Client: What is the target?

Consultant: It is a DapH/DapD/GlmU-related protein from the Stutzerimonas stutzeri group, possibly a single domain of it. The site spans strands and adjoining loops in its C-terminal half.

Client: The target sequence is: MGRIIFFKLWPFLKALVFLFKLLPRFFLSFLWSIATVFSGPFAVLFRYLSFSAKAGRFDKNTYIGTHVILKNIGNMEVGENFSLHDFCYVDAVGGIRVGHNVSIAHGSSLISFNHTWDAVDVPIKYNPVKKAPIVIGDNVWIGCGVRIMPGVTIGERSIVAAGSVVVKDVPENTIVGGVPAKVIKAI

The starting nanobody is: QVQLVESGGGLVQAGGSLRLSCAASGFTVSGKSMRWYRQAPGKEREWVAAIYGSRGLTYYADSVKGRFTISRDNAKNTVYLQMNSLKPEDTAVYYCNVHVLGSGLILEDYWGQGTQVTVSA

Backbone model:
């Protein structure tokens, strides 16, 4: 969708988001389950409205792709010009903040919790979860197939190479990559 | 050499306020992710608040939202934690933390010595 058109329609889109917020949560989830599988400008609009109505903080010019799984996004805040592309998985149970001008390429995962393993007499899948927030700074590009683990802060103006598993903070102005991700280069 | 020095802790009655300072040297606080943690006796260190990026966006643990405010003064290279409406469960040693990219592209984790905050009932 063109950014010039989105900018001119912003007051109207804000009003539509507030109208969507008046809907019961079950109905918003129903709208989402329909909108997430369709292509075209109306589907893009509906995904934006549904996301923005459920998010803890929304902003202008957000693009949400098809087949995105969104959990607990009442704990998610996004800045301007956010893009979340097809097949991404997001669970914000531990909190997720995203700055301005962030793009997350297809098939990536943001997971703000993990299982613990300290209860040795309990299978790991039944150990308690530990929540930790994910923070993504401004002007960040997340490559496709990236896993961002709980508690990670990604510094502004950074690039995370495709296929990476990010288990530690990413400093600002860097390119990181690998499994586990490590700094490749300062930029 | 990177250093963080916390100050401003003390004894205060419940409902009172304190302002903690974290003076940084060896790097510029602007643009960095600066964090406050706390550790009560016999407990694990827990995250409290953070200020990050050049825009100075802030984020808080649920237990302190609405009562604590993190801020920074770039000219003084200092980060603050304003603590209002203090409760006895806020009693802890408070630590400032930063991650700085060192030589060899290795991310290094720096902590201050901590400052004690004690909140009496």
């Amino acid at each position: 969708m063109g950014r010039i058109i989105f900018f001119k329609l912003w007051p109207f889109l804000k009003a539509l988001v507030f109208l969507f917020k008046l809907l019961p949560r079950f109905f918003l989830s129903f709208l989402w389950s329909i909108a997430t599988v369709f292509s075209g400008p109306f589907a893009v609009l509906f995904r934006y409205l549904s996301f923005s109505a459920k998010a803890g903080r929304f902003d202008k010019n957000t693009y949400i792709g098809t087949h995105v799984i969104l959990k607990n996004i009442g704990n998610m805040e996004v800045g301007e010009n956010f893009s979340l592309h097809d097949f991404c998985y997001v669970d914000a149970v531990g909190g997720i903040r995203v700055g301005h001008n962030v793009s997350i390429a297809h098939g990536s995962s943001l997971i703000s919790f993990n299982h613990t393993w300290d209860a040795v007499d309990v299978p790991i899948k039944y150990n308690p979860v530990k929540k930790a927030p994910i923070v993504i700074g401004d002007n960040v590009w997340i490559g496709c197939g990236v896993r961002i683990m709980p508690g990670v802060t990604i510094g502004e103006r950074s690039i995370v190479a495709a296929g990476s598993v990010v288990v530690k903070d990413v400093p600002e102005n860097t390119i990181v990559g690998g499994v586990p991700a490590k700094v490749i280069k300062a930029i | 050499q990177v250093q963080l020095v916390e100050s401003g802790g003390g004894l205060v009655q419940a409902g009172g306020s304190l302002r903690l300072s974290c003076a940084a040297s060896g790097f510029t606080v602007s643009g960095k992710s600066m964090r406050w943690y706390r550790q009560a006796p016999g407990k694990e260190r827990e995250w409290v608040a953070a200020i990050y990026g050049s825009r100075g966006l802030t984020y808080y643990a649920d237990s302190v939202k609405g009562r604590f405010t993190i801020s920074r003064d770039n000219a003084k290279n200092t980060v603050y934690l304003q603590m209002n409406s203090l409760k006895p469960e806020d009693t802890a040693v408070y630590y400032c933390n930063v991650h700085v990219l060192g030589s060899g592209l290795i991310l290094e984790d720096y902590w201050g010595q901590g400052t004690q905050v004690t909140v009496s009932a």

Consultant: Numbering runs sequentially along each chain, not by an antibody scheme. All structures and binding changes here are a model's predictions, not measurements.

Client: What do the nanobody substitutions Y52L, T58F and Y59W do in CDR2?

Consultant: The original residues have no reliable contacts, as the starting design cannot be confidently docked. Predicted affinity rises sharply, and this mutant becomes the parent sequence. L52 packs against target V135 and T153, W59 against R97, P133 and V135, and F58 makes a backbone hydrogen bond to R97. Nonpolar packing probably anchors the loop, though no single substitution can be credited.

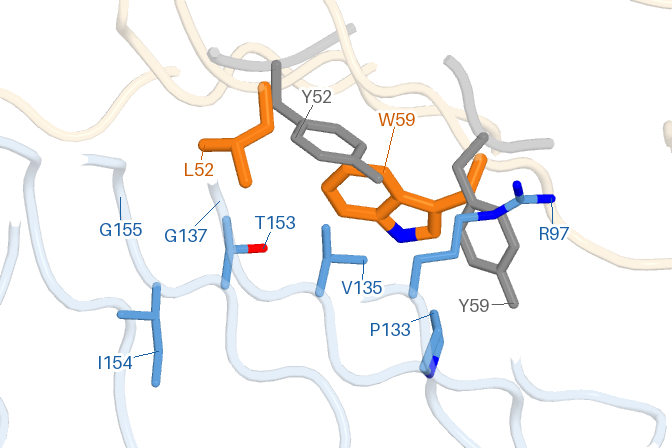
Y59W and Y52L near target R97, P133, V135 and T153, with old side chains gray, new ones orange and target residues blue. In every panel, a dashed line is a polar contact in that particular model; some don't hold up in repeat predictions, and the text doesn't count them.

Client: What about S33Y with W59Y?

Consultant: S33, in CDR1, grazes target T153 and D169; W59 covers R97, P133 and V135. Predicted affinity falls steeply. Y33 packs against and hydrogen-bonds to T153, but nanobody R35 loses its own bond there, and Y59 misses P133. Crowding at 33 or the smaller ring at 59 may be responsible.

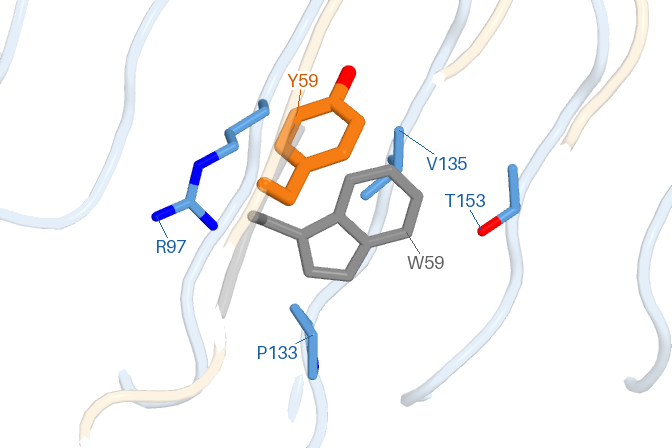
W59Y beside target R97, P133 and V135.

Client: And L57F with L107I?

Consultant: L57 skims target G99 and I136 to D138, while L107, in CDR3, rests on P171. Here predicted affinity falls. F57 packs against R97, V98, G99 and G137, and I107 adds V183, so the contacts do not explain the decline.

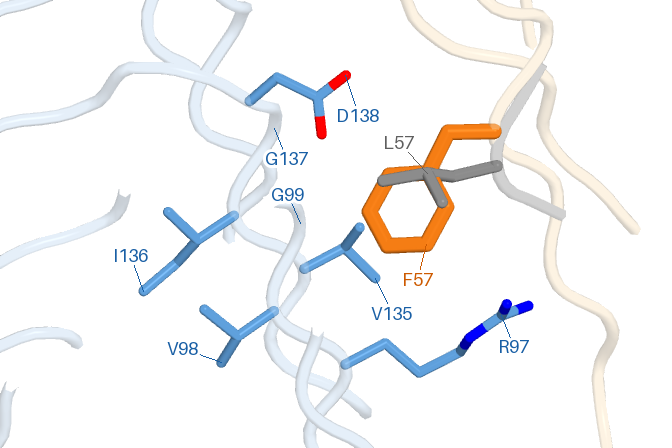
L57F beside target R97, V98, G99 and G137.

Client: How do S54T and L101D fare?

Consultant: S54 hydrogen-bonds to target E156 through backbone and side chain, and L101 lies against V183. The fall in predicted affinity is large, leaving no dependable pose. Aspartate plausibly suits a valine surface poorly, and threonine's methyl may disturb the bonding.

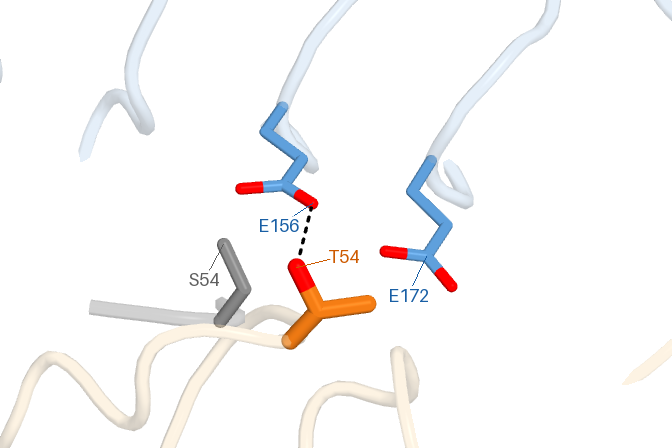
S54T near target E156 and E172.

Client: Take L52Y, G53T and L105F together.

Consultant: L52 sits on target V135 and T153, G53 brushes E156, and L105 meets V183. Predicted affinity falls a long way, and the placement becomes uncertain. Every substitution adds bulk, perhaps more than the interface accommodates.

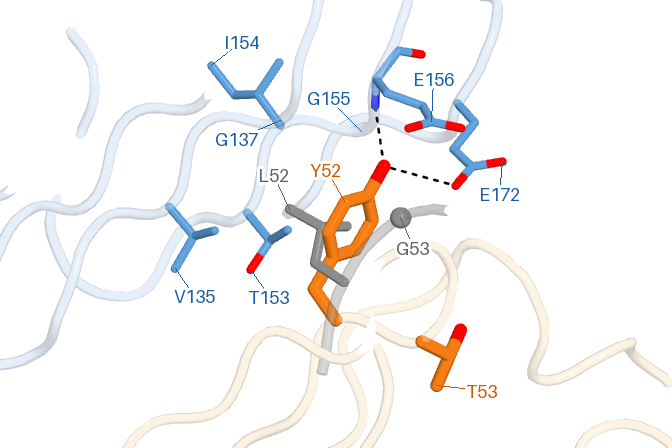
L52Y and G53T near target V135, T153 and E156.

Client: What if L105F comes with L52P and R55S?

Consultant: Besides those leucine contacts, R55 stacks against and hydrogen-bonds to target H100, and forms a salt bridge with D138. Predicted affinity falls heavily, with no trustworthy complex. Serine cannot supply the charge, and proline may distort CDR2.

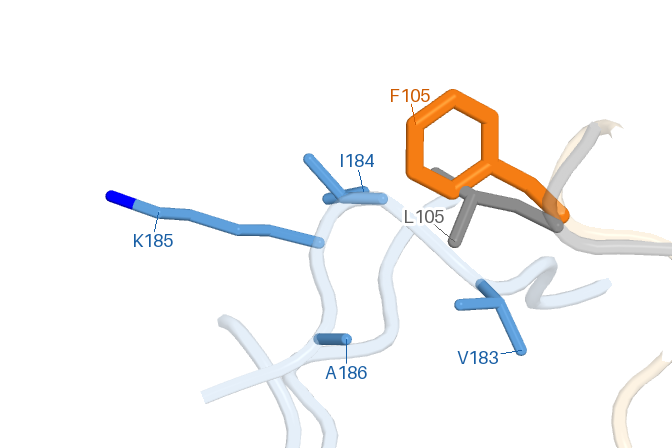
L105F, overlaid on the parent's pose, near target V183, I184 and K185.

Client: What happens with W59L and L107H?

Consultant: W59 spans target R97, P133 and V135, and L107 touches P171. There is a large fall in predicted affinity, and no clear docking. Leucine offers less surface than tryptophan and histidine is more polar than leucine, so both patches may suffer.

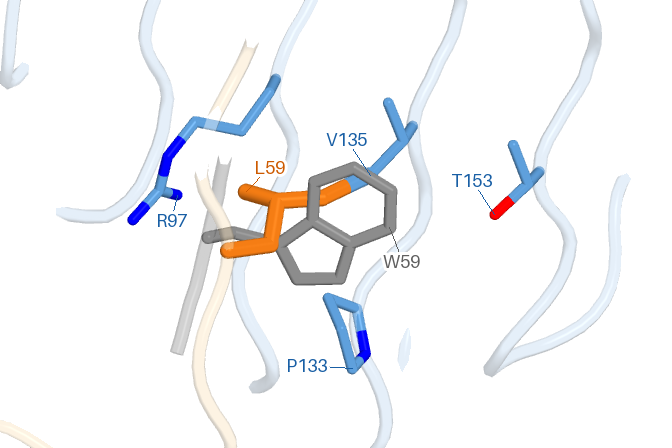
W59L near target R97, P133 and V135.

Client: Consider K32L, L52Y and L105E.

Consultant: K32 forms a salt bridge with target E172; L52 contacts V135 and T153, and L105 contacts V183. Predicted affinity falls sharply, without a reliable pose. Removing a charge pair and placing glutamate by a valine are both plausible costs.

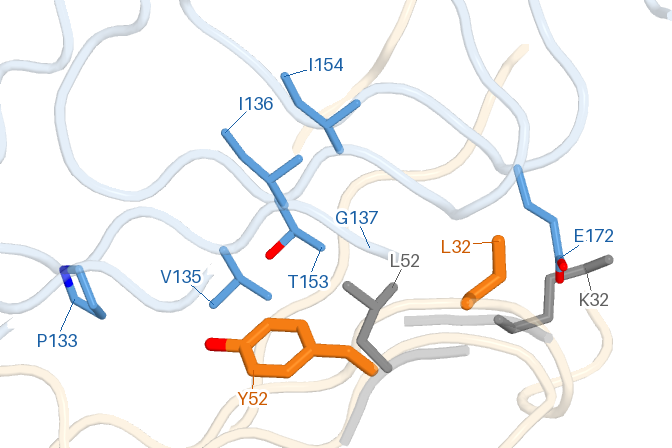
L52Y and K32L near target V135, T153 and E172.

Client: How about R35I, R55G and L101Y?

Consultant: R35 hydrogen-bonds to target T153 and the G151 backbone, and pairs with D169. R55 holds H100 and D138, and L101 meets V183. Predicted affinity falls far, and the binding mode is unresolved. Losing the arginines that face target aspartates is a likely cause, though tyrosine's bulk may contribute.

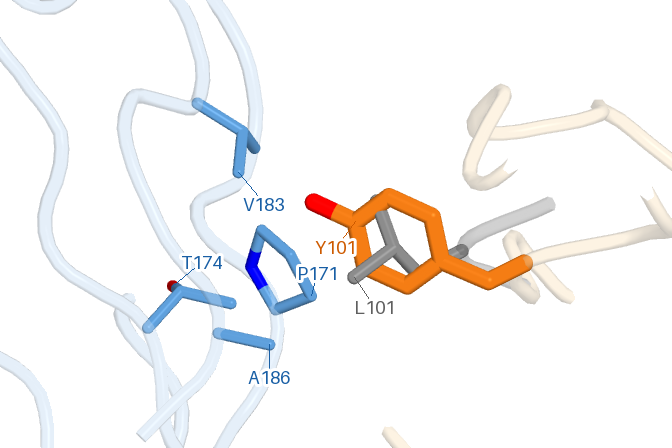
L101Y, superimposed on the parent's pose, near target P171, T174 and V183.

Client: What comes of S33A with H99R?

Consultant: S33 lies just within reach of target T153 and D169, and nanobody H99 packs against and hydrogen-bonds to D169. Predicted affinity rises, making this mutant the parent sequence. R99 forms a salt bridge with D169, while A33 only brushes T153. A full positive charge probably suits the aspartate better, although alanine's share is unknown.

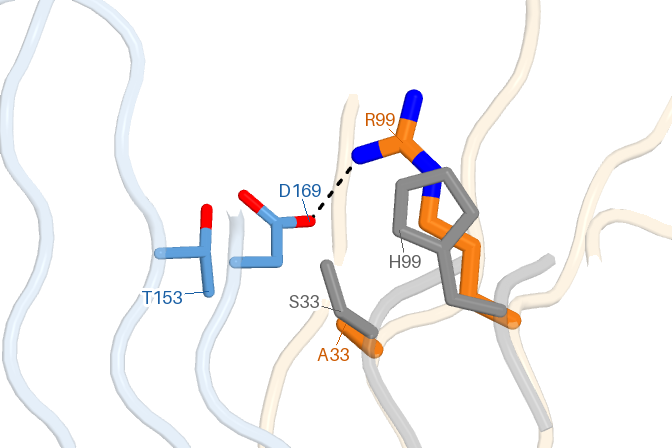
H99R and S33A beside target T153 and D169.

Client: And L57M with R99K?

Consultant: L57 makes glancing contact with target R97, G99, I136 and D138, and R99 pairs with D169. Predicted affinity rises, and both substitutions enter the parent sequence. M57 packs against target R97 and G99, and K99 keeps the salt bridge while also packing against D169, though W59 loses P133. The flexible, unbranched chains may fit more snugly.

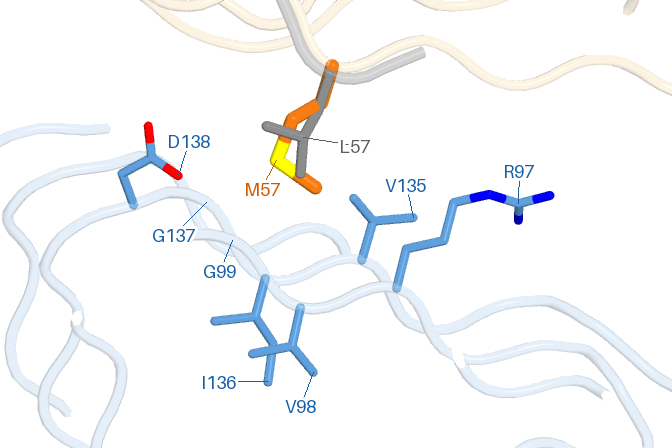
L57M beside target R97, G99 and D138.

Client: What do M57I and L105I give?

Consultant: M57 rests on target R97 and G99, and L105 on V183. This mutant's predicted affinity falls. I57 contacts G137 instead, I105 keeps V183, and W59 regains P133, but K99 loses its salt bridge and L101 its packing. Branching near the backbone may shift the fit.

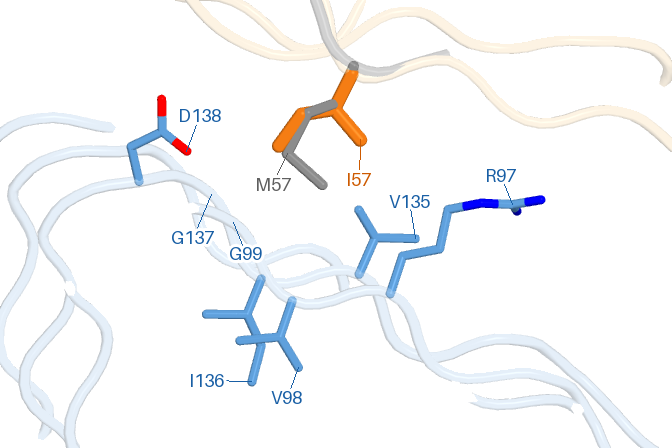
M57I near target R97, G99 and G137.

Client: Suppose we combine G31A, M57L and L105F.

Consultant: G31 skims target E156 and E172, M57 covers R97 and G99, and L105 touches V183. Predicted affinity falls. A31 packs against E172, F105 extends to I184 and K185, and R55 adds packing with D138, but L57 only grazes the target. Losing methionine's fit may outweigh those additions.

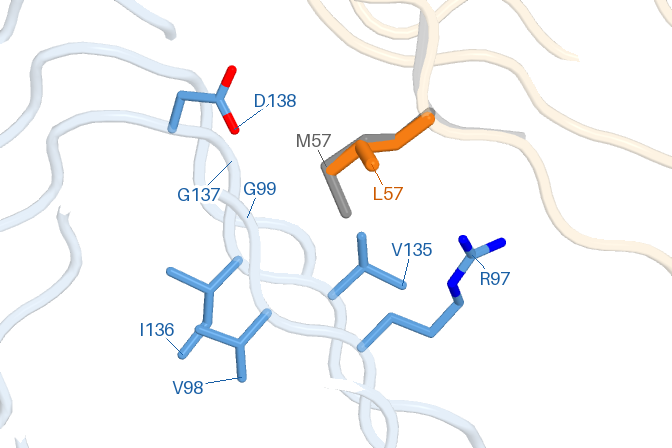
M57L near target R97, G99 and D138.

Client: What about R35N, L101E and L105I?

Consultant: R35 engages target T153 and D169, and both leucines lie on V183. A steep fall in predicted affinity follows, with no credible pose. Asparagine cannot make the salt bridge, and glutamate is probably unwelcome against valine.

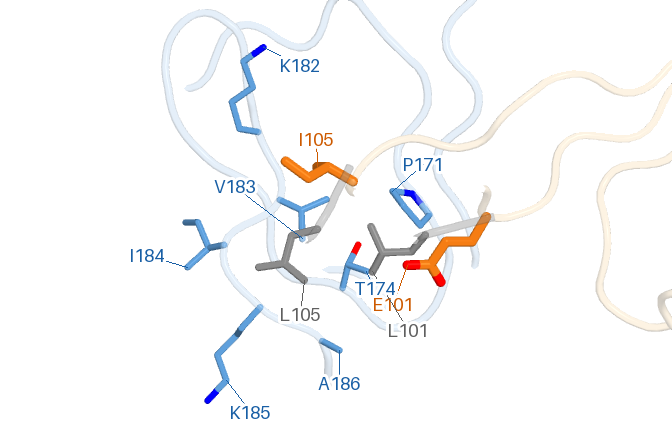
L105I and L101E around target V183.

Client: How do G53H, R55N and F58W fare?

Consultant: G53 and F58 lightly touch target E156 and R97 respectively, while R55 grips H100 and D138. Predicted affinity falls greatly, and the docking is unreliable. The lost charge may matter, as may a ring replacing glycine.

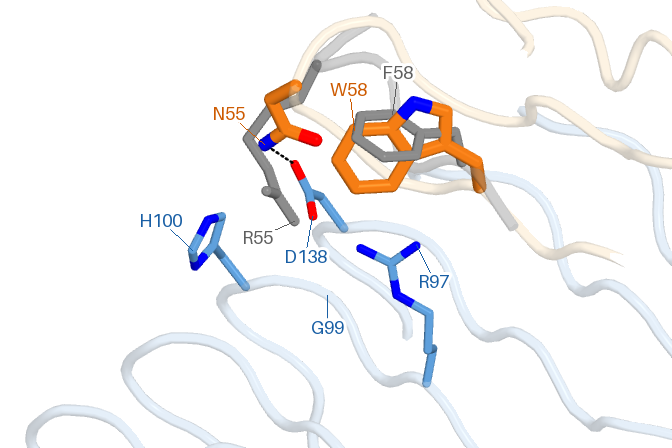
R55N and F58W near target R97, H100 and D138.

Client: And M57D with L101I?

Consultant: M57 lies against target R97 and G99, and L101 against V183. Predicted affinity falls markedly, leaving the pose in doubt. Aspartate gives up nonpolar packing and could be repelled by target D138, though isoleucine's shape may also hurt.

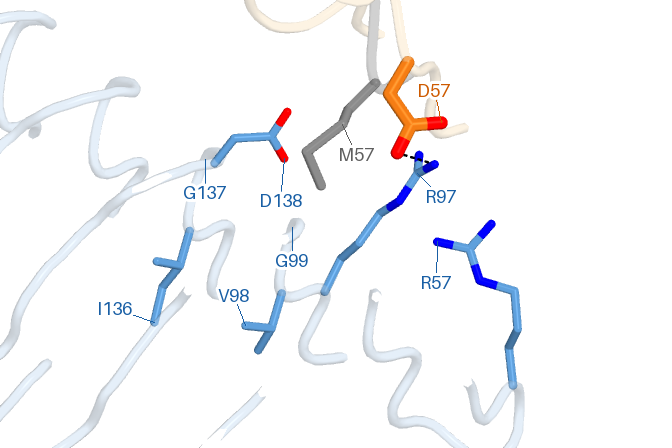
M57D near target R97, G99 and D138.

Client: What happens with L52Y and R55Q?

Consultant: L52 sits on target T153, and R55 engages H100 and D138. Predicted affinity falls sharply. Y52 packs against V135 and T153, and W59 gains G95 and P133, but Q55 merely brushes its partners and L101 leaves V183. The missing salt bridge is a likely cause, yet every mutant carrying Y52 also does poorly.

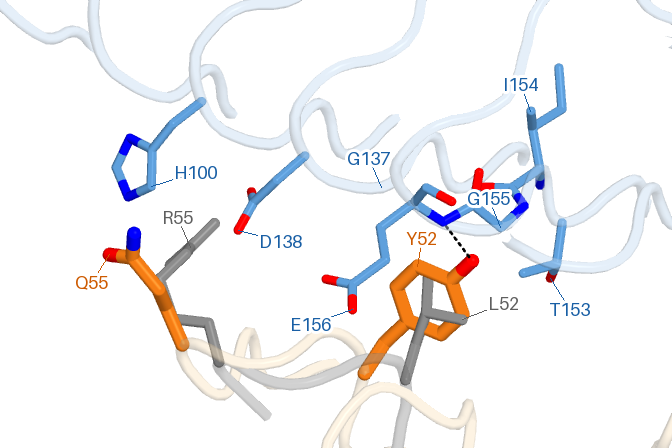
L52Y and R55Q near target H100, D138 and T153.

Client: Which design is best overall?

Consultant: The mutant carrying S33A, Y52L, L57M, T58F, Y59W and H99K has a confidently modelled interface and far higher predicted affinity than the start.

Its sequence is: QVQLVESGGGLVQAGGSLRLSCAASGFTVSGKAMRWYRQAPGKEREWVAAILGSRGMFWYADSVKGRFTISRDNAKNTVYLQMNSLKPEDTAVYYCNVKVLGSGLILEDYWGQGTQVTVSA

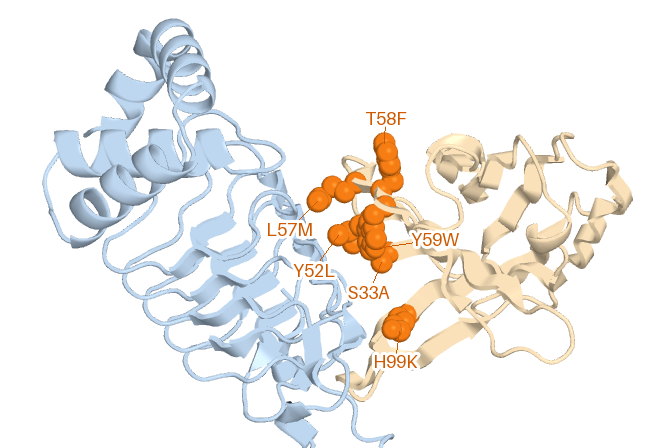
The whole final complex, with the target pale blue, the nanobody pale orange and side chains differing from the start as orange spheres.

Client: So what does this target want from a binder?

Consultant: The predictions favor positive side chains facing its acidic loop residues: K32 at target E172, R35 and K99 at D169, and R55 at D138 and H100. Nanobody S54 supplies hydrogen bonds to E156.

They also favor well-fitting nonpolar packing: L52 on target T153, flexible M57 on R97 and G99, broad W59 on R97 and V135, L101 and L105 on V183, and L107 on P171.

They disfavor removing those positive charges, putting acids at nanobody positions 57, 101 or 105, and adding bulk at 33, 52 or 53. Extra contacts alone do not ensure higher predicted affinity. Because the substitutions come in combinations, each preference remains an inference.